Reading a Sulfurtransferase Interface Through Its Edits

The target is a sulfurtransferase from unclassified Hydrogenophilales: MFIRQATFYHWRSTMSITVNGKTLETDAAGFLVNPNDWSDEVADVLVKEHEKAGHKPLNETARGLIGFFREHYEEKLTHPSMNDLVNELGKHPGESFSDAEAYKKFLYDMFPHGPVQMLCKLAGLPNPGVENQS

The starting design is a 65-residue minibinder: NLKEAIQQAIRVKLFKLLRILEDRIEAQGGSPKKEKRIKELRQILRKSVSFETNAEVFEEIIALA

Predicted structure:
């Protein structure tokens, strides 16, 4: 009788989502392991999982921010800053915002645990993790 | 390495061009056929980082412009 030593190395916590019959690996917080796996269909699944976890359903403006995050990442290789987010919200005529604090209020009402981190997750971007101070 | 950095730099610019093209099409009243192809080209760029893929996507952008 032989004992496979490698079997013990394969015991690990893995998370995944299923999109169109394909299994995509995520980390424990639900972030895609491979950002290149993201698509509109993957985003729809991530939004459904977000809502199933008890988070507030996304309105149309918040859903549009996912696309903004994705395009920003693909063009600049990093996630938008909070200032980038506020500037993007100022371009949406369907939301009435009086100043920068109103934009931030909307963002934290939609994403109480952190708009940047949650939008990165839904846009298939790397987990931003601990914020660097600058 | 330098080769991979150049491939990524071109890929980044192709994503920018696809966004600009998409914005132009939307401003002209939209085109479902072109918008669908732009989505497909983005997915091609997501799945591959190569000069061959970059060149193919660039040719398609020119054809859609």
């Amino acid at each position: 009788m032989f004992i496979r030593q490698a079997t013990f190395y394969h015991w690990r916590s893995t998370m995944s989502i299923t999109v169109n019959g394909k299994t995509l690996e995520t980390d424990a917080a639900g972030f895609l392991v491979n950002p290149n796996d993201w698509s509109d269909e993957v985003a729809d699944v991530l939004v459904k999982e977000h809502e199933k976890a008890g988070h507030k359903p996304l309105n149309e403006t918040a859903r549009g921010l996912i696309g903004f995050f994705r395009e920003h990442y693909e063009e600049k290789l990093t996630h938008p800053s909070m200032n980038d987010l506020v500037n993007e919200l100022g371009k949406h005529p369907g939301e009435s915002f009086s100043d920068a604090e109103a934009y931030k209020k909307f963002l934290y009402d939609m994403f109480p645990h952190g708009p940047v981190q949650m939008l990165c997750k839904l846009a298939g971007l790397p987990n931003p993790g601990v914020e660097n101070q600058s | 390495n330098l080769k991979e950095a150049i491939q990524q730099a071109i890929r980044v610019k192709l994503f920018k061009l696809l966004r600009i093209l998409e914005d132009r099409i939307e401003a002209q009243g939209g085109s479902p056929k072109k918008e669908k192809r732009i989505k497909e080209l983005r997915q091609i760029l997501r799945k591959s980082v190569s000069f061959e893929t970059n060149a193919e996507v660039f040719e398609e952008i020119i054809a859609l412009a």

The site is largely acidic. One side holds the target's R70, E71, E74 and E75 in a helix, followed by L77 in a loop, and the other holds N36, D37, W38, S39 and D40. The binder faces them with its first two helices.

Every structure and outcome here is a prediction, a presumably reasonable guess with no measurement behind it. Each step edits the incumbent, the best design so far, and is compared with it.

Does K39R+R42L sacrifice binding strength? Yes, predicted strength falls sharply, and the variant has no reliable pose. In the binder's second helix, K39 forms a salt bridge with the target's D40, and R42 does so with E71. Arginine keeps the charge at 39, while leucine offers a carboxylate nothing to pair with. That makes R42L a suspect, though the edits cannot be separated.

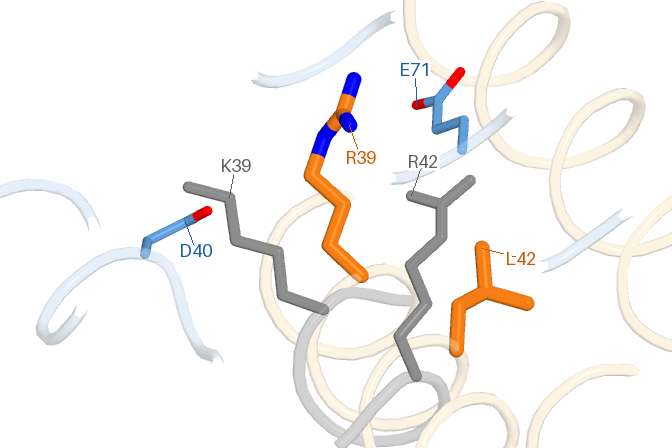
K39R+R42L overlaid on the incumbent's pose near D40 and E71, with old side chains gray, new ones orange and target residues blue. In every panel, a dashed line is a polar contact in that particular model; a bond that most other predictions lack is treated as absent in the text.

Could F15Y+R42A+Q43E+K47N cost the binder some of its grip? Yes, the modelled grip loosens greatly, leaving the placement uncertain. F15, in the first helix, rests against the target's E74 and gains a hydroxyl. The second helix gives up the charges that pair with the target's E71 and D37 and adds an acid at 43, plausibly a poor trade opposite an acidic surface.

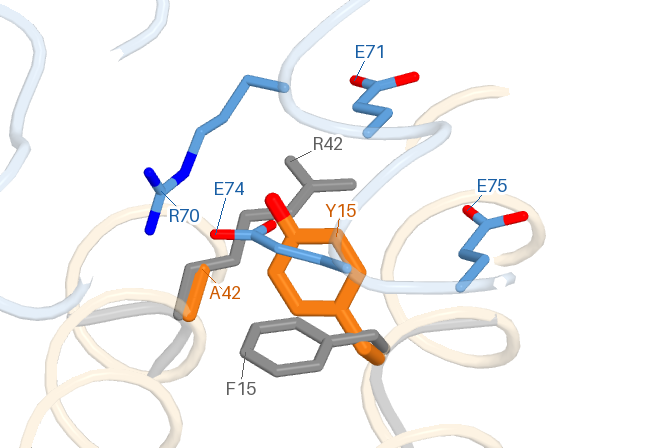
F15Y and R42A overlaid on the incumbent's pose, with the target's R70, E71, E74 and E75.

How does F15N+E22Q+R42Y+Q43Y compare with the incumbent in affinity? It is predicted to fall far short, with no dependable pose. Neutralizing the binder's E22 should ease repulsion from the target's E71. Any such benefit may be swamped by losing the phenyl ring against E74 and the arginine paired with E71, or by crowding from the new tyrosines.

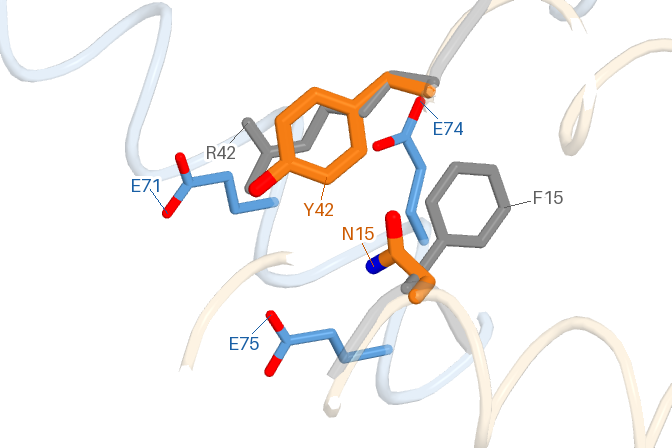
F15N and R42Y overlaid on the incumbent's pose, beside the target's E71, E74 and E75.

Does R11M+F15I+K39R+R46F bring about stronger binding? No, computed binding is much weaker and the pose unresolved. In the incumbent, R11 on the first helix hydrogen-bonds to the target's N36, while R46 on the second lies against W38 and pairs with E74. Methionine and phenylalanine cannot supply those polar interactions, and the ring at 15 goes as well.

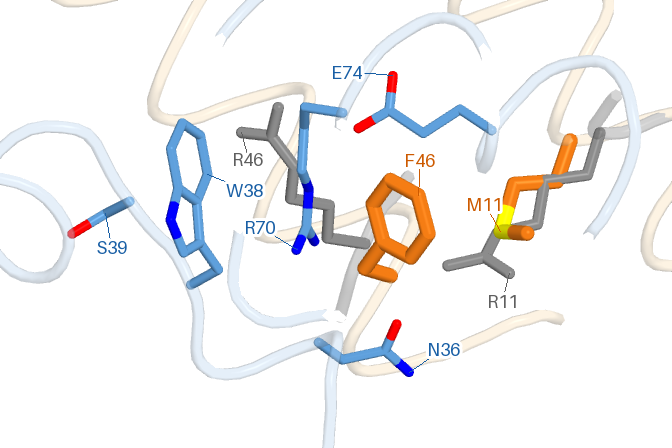
R11M and R46F among the target's N36, W38, S39, R70 and E74.

Before F15Y+K39N+Q43L+K47F goes on an order sheet, does it hurt binding? Yes, predicted binding suffers badly, and no convincing complex emerges. The lysines that reach the target's D40 and D37 become neutral, and positions 43 and 47 turn hydrophobic beside a mostly polar stretch. Either change could matter, as could the tyrosine at 15.

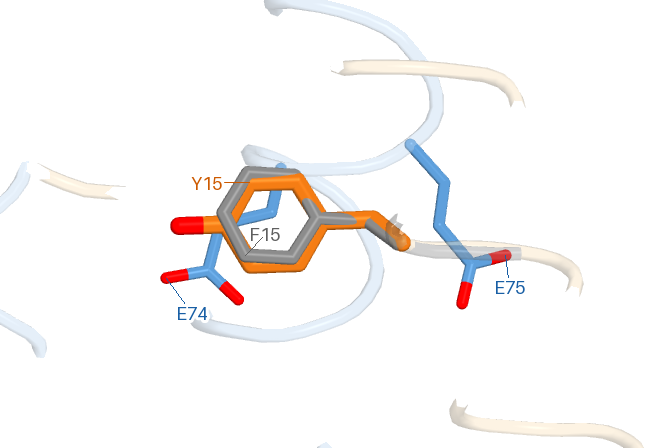
F15Y overlaid on the incumbent's pose, next to the target's E74 and E75.

Does V12I+F15Y+K16L+Q43H leave binding intact? No, modelled binding is severely impaired, with no trustworthy pose. The binder's V12, F15 and K16 form a patch against the target's E74, E75 and L77, while Q43 only grazes the stretch from N36 to S39. No salt-bridging residue is replaced, which suggests that the shape of the patch matters too.

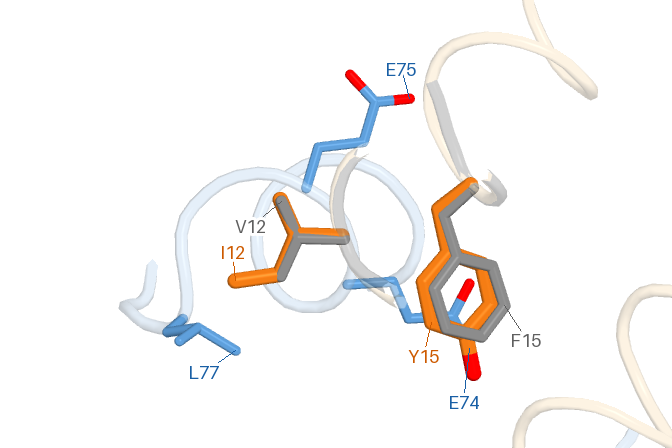
V12I and F15Y overlaid on the incumbent's pose, facing the target's E74, E75 and L77.

Does F15W+K39W sacrifice binding strength? Yes, a great deal of predicted strength is lost, along with any clear placement. Tryptophan keeps position 15 aromatic but may be too large for the space beside the target's E74. At 39 it removes the charge that pairs with D40, so bulk and charge are both possible causes.

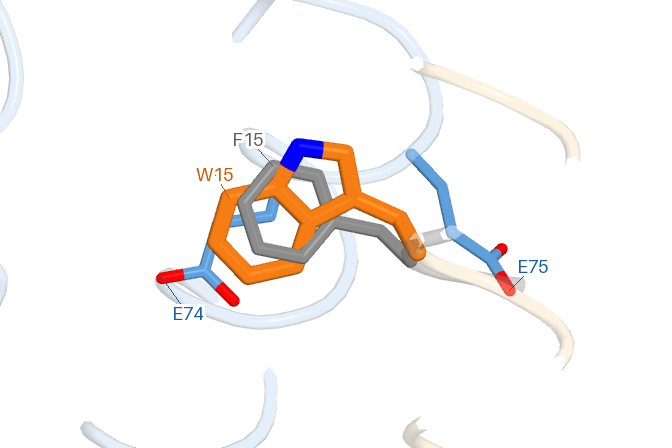
F15W beside the target's E74 and E75.

Could K16V+R42K cost the binder some grip? No, the predicted grip tightens, and this variant becomes the incumbent. Valine at 16 leans on the target's E75 as lysine did. K42 makes no lasting contact, whereas arginine paired with E71. The contacts do not explain the gain, but that salt bridge appears dispensable, which weakens the earlier suspicion about losing it.

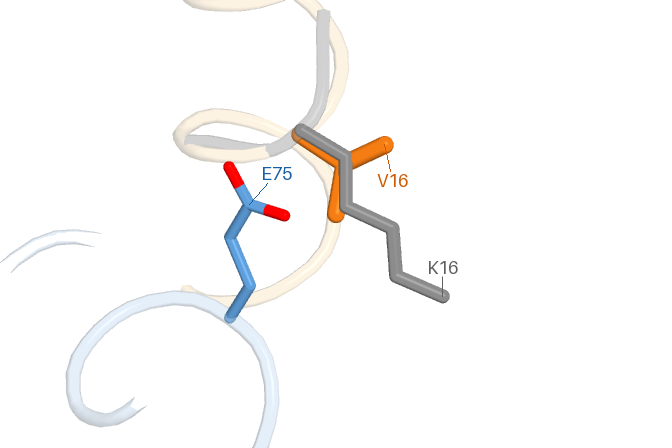
K16V next to the target's E75.

How does V12A+N54Q compare with the incumbent in affinity? It is predicted to outperform it, and both edits carry forward. Alanine still touches the target's E75 and L77, and position 54, in the third helix, has no stable contact before or after. The binder's Q8 loses touch with L77, and its Q43 loses a hydrogen bond to the backbone of W38. Alanine may let the helix sit more comfortably, but the contacts show no clear cause.

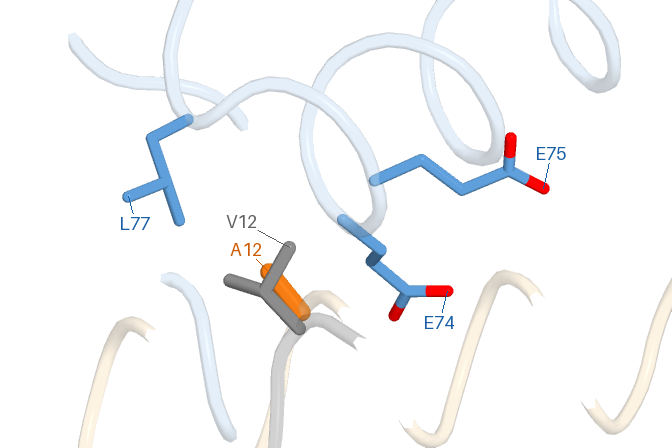
V12A with the target's E74, E75 and L77.

Does R11K+F15L+Q43D+R46Q bring about stronger binding? No, computed binding weakens drastically and the pose is uncertain. Lysine may not reach the target's N36, leucine replaces the flat ring against E74, and glutamine cannot form a salt bridge with that acid. Position 43, now resting on the target's S39, also becomes negative. The blame could lie with any of them.

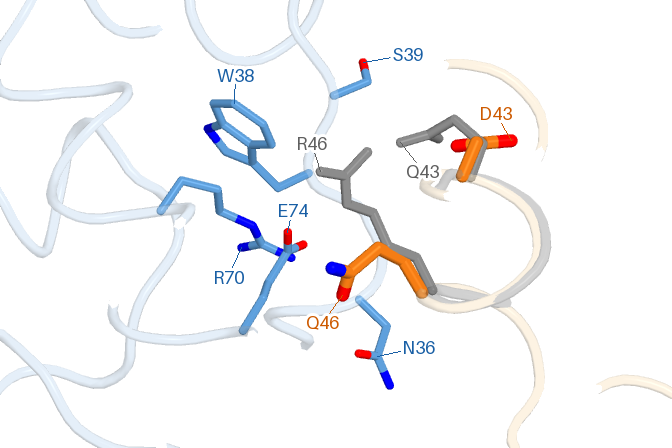
Q43D and R46Q overlaid on the incumbent's pose, near the target's N36, W38, S39, R70 and E74.

Would ordering A12R+V16K mean accepting worse binding? No, the pair is essentially neutral in prediction, and the incumbent stays. R12 keeps contact with the target's E75 and L77 and extends to K76, while K16 lies against E75 as valine did. Elsewhere, the binder's K47 loses its salt bridge to D37. Position 12 can evidently hold a long, flexible side chain, though the added positive charges bring no net gain.

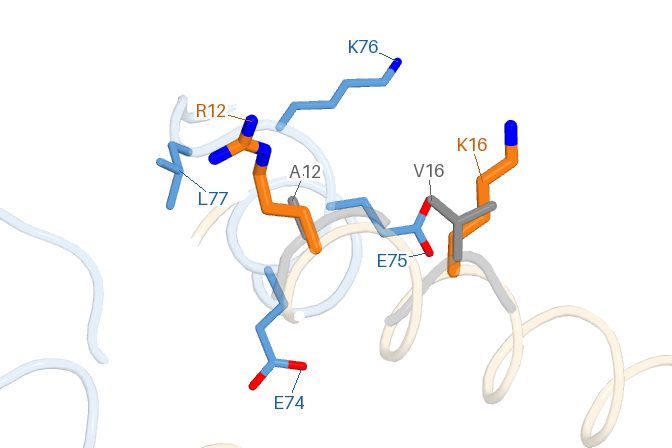
A12R+V16K along the target's E74, E75, K76 and L77.

Does R19K+R46M leave binding intact? No, predicted binding is heavily impaired, and the variant finds no firm placement. R19, in the first helix, lies across the target's E71 and E75 and forms a salt bridge with the latter. Lysine keeps the charge with less reach. Methionine at 46 could still cover W38 but cannot pair with E74.

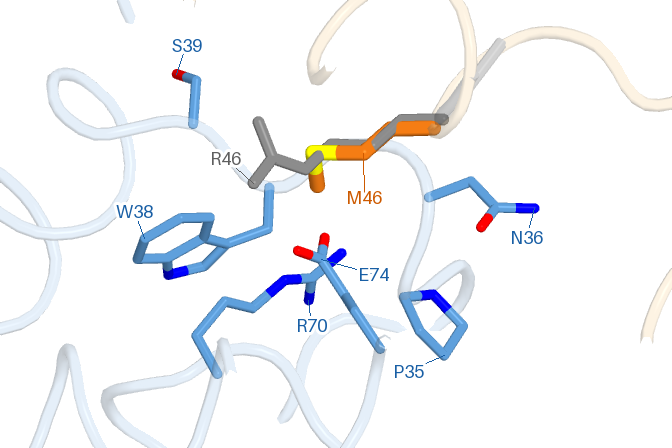
R46M overlaid on the incumbent's pose, with the target's N36, W38, R70 and E74.

Does A12I+R46Q sacrifice binding strength? Yes, modelled strength drops steeply, with no credible pose. Isoleucine puts stiff, branched bulk against the target's E75 and L77, which may fit worse than a smaller or more flexible residue. Glutamine again removes the charge facing E74, and that loss might suffice alone.

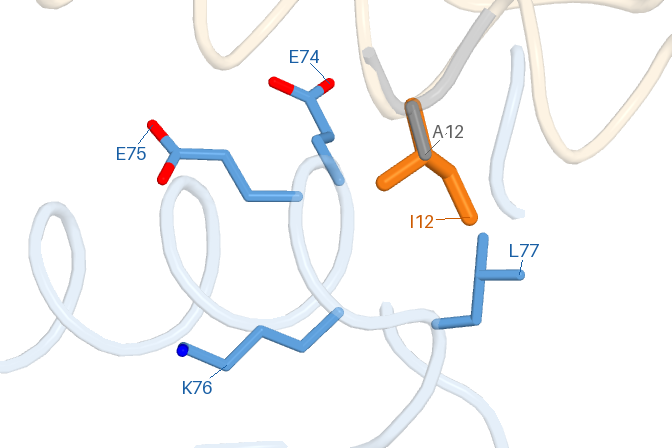
A12I overlaid on the incumbent's pose, beside the target's E75, K76 and L77.

Could R19L+K39R cost the binder some grip? Yes, the expected grip is far looser and the placement unclear. K39 now only brushes the target's D40, and arginine preserves its charge. Leucine at 19 trades the salt bridge to E75 for a hydrophobic group between acids. It seems the likelier cause, although K39R has also appeared only in poorly ranked variants.

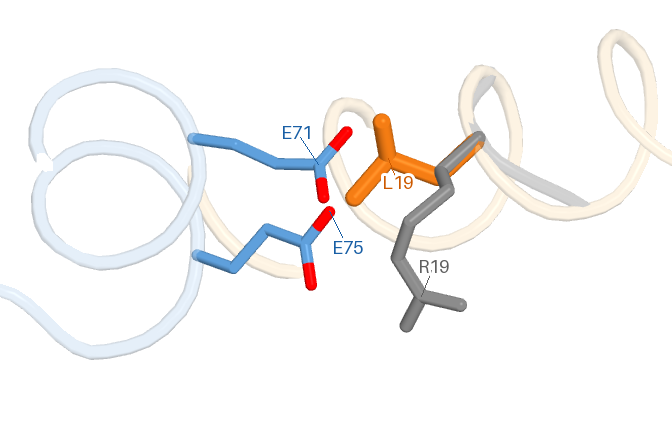
R19L overlaid on the incumbent's pose, near the target's E71 and E75.

How does V16K+D23E+K33E+E59K compare with the incumbent in affinity? It comes out ahead in prediction and takes over as incumbent. The restored K16 rests on the target's E75 just as valine did. Positions 23, 33 and 59, one in each binder helix, make no lasting target contact in either form. They might affect helix stability or charge distribution, but the contacts leave the gain unexplained.

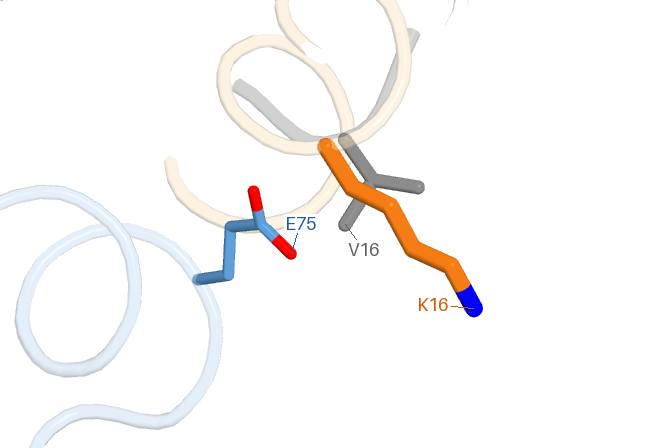
V16K beside the target's E75.

Does K42T+R46Q bring about stronger binding? No, predicted binding is far weaker, and the binder adopts a different pose. Before, K42 just grazes the target's E71, while R46 covers W38 and pairs with E74. Now T42 sits on the target's V33 and N34, and Q46 touches V33 and hydrogen-bonds to D27. Since K42 contributes so little contact, the shift suggests that R46 helps hold the binder at its site.

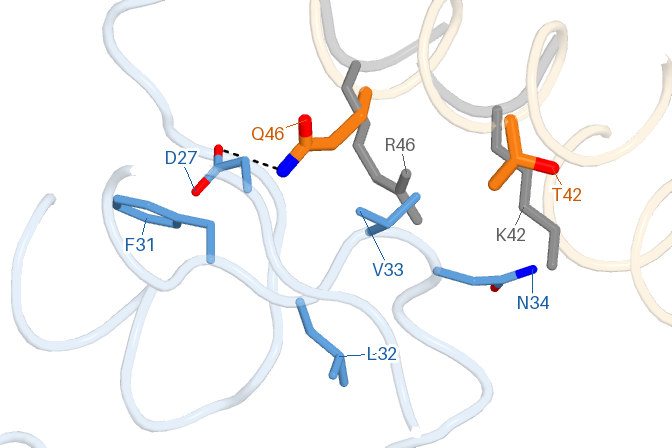
K42T+R46Q with the old binder overlaid on the new pose, near the target's D27, V33 and N34.

Before R11D+F15E is ordered, should we expect it to hurt binding? Yes, computed binding suffers greatly, and no pose is well supported. Aspartate is much shorter than the arginine that hydrogen-bonds to the target's N36, and glutamate replaces the ring against E74 with a like charge. Repulsion from the acidic helix is a natural explanation.

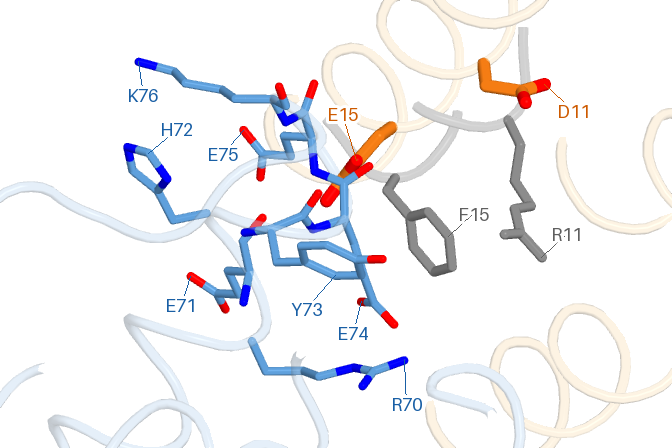
R11D+F15E overlaid on the incumbent's pose, with the target's residues R70 through K76.

Does R19K+R46W leave binding intact? No, it is predicted to impair binding severely, leaving the pose in doubt. Tryptophan might seem a good partner for the target's W38, but it is bulky and has no charge for E74. The shorter lysine at 19, facing E75, again prevents us from assigning the loss to position 46 alone.

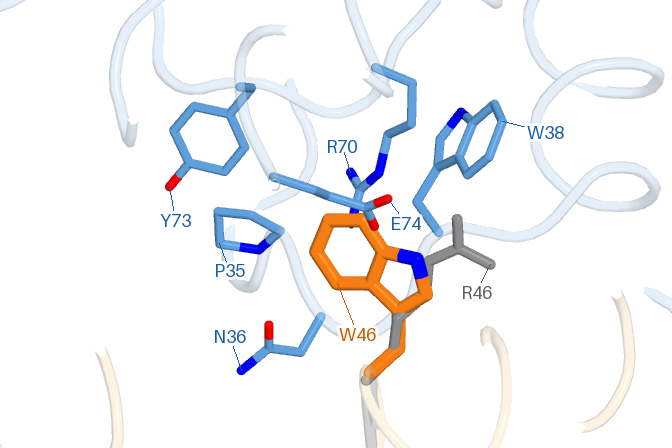
R46W overlaid on the incumbent's pose, among the target's N36, W38, R70, Y73 and E74.

Does R11Q+R46L sacrifice binding strength? Yes, predicted strength is much reduced, with no settled placement. Glutamine can hydrogen-bond but may fall short of the target's N36. Leucine removes the like-charge pairing of the binder's R46 with the target's R70, yet also gives up the salt bridge to E74, which appears to be worth more.

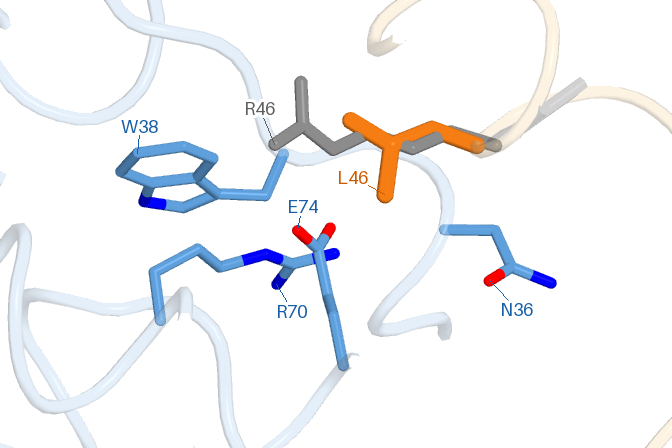
R46L overlaid on the incumbent's pose, near the target's N36, W38, R70 and E74.

The best design overall carries V12A+D23E+K33E+R42K+N54Q+E59K, with position 16 back at lysine. It is predicted to bind far better than the start, and its modelled interface is confident.

Its sequence is: NLKEAIQQAIRAKLFKLLRILEERIEAQGGSPEKEKRIKELKQILRKSVSFETQAEVFKEIIALA

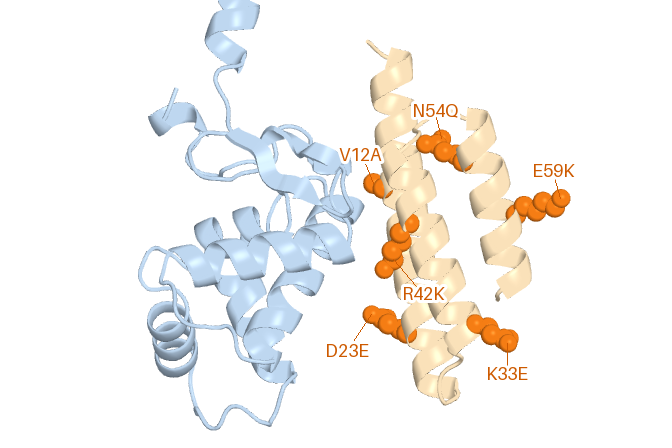
The final complex, with the target pale blue, the binder pale orange and side chains that differ from the start as orange spheres.

For this target, the predictions favor a binder with long, positive side chains around a well-fitted aromatic ring. That means R46 lying against the target's W38 and pairing with E74, R19 spanning E71 and E75, R11 hydrogen-bonding to N36, and F15 resting on E74. Every variant that replaces one of these fares far worse, even with lysine for arginine or tyrosine for phenylalanine. All such variants carry other edits, so the case for each residue is an inference.

The surrounding binder positions look more flexible. Alanine suits 12 and arginine is tolerated there, while isoleucine appears only in poor variants. Position 16 accepts lysine or valine, and lysine serves at 42 without a salt bridge. The predictions also favor leaving Q43 against the target's S39, K47 paired with D37, and K39 unchanged. They weigh against adding acids opposite this acidic site, enlarging the ring at 15, or exchanging the interface's basic residues at 11, 19 and 46 for hydrophobic ones.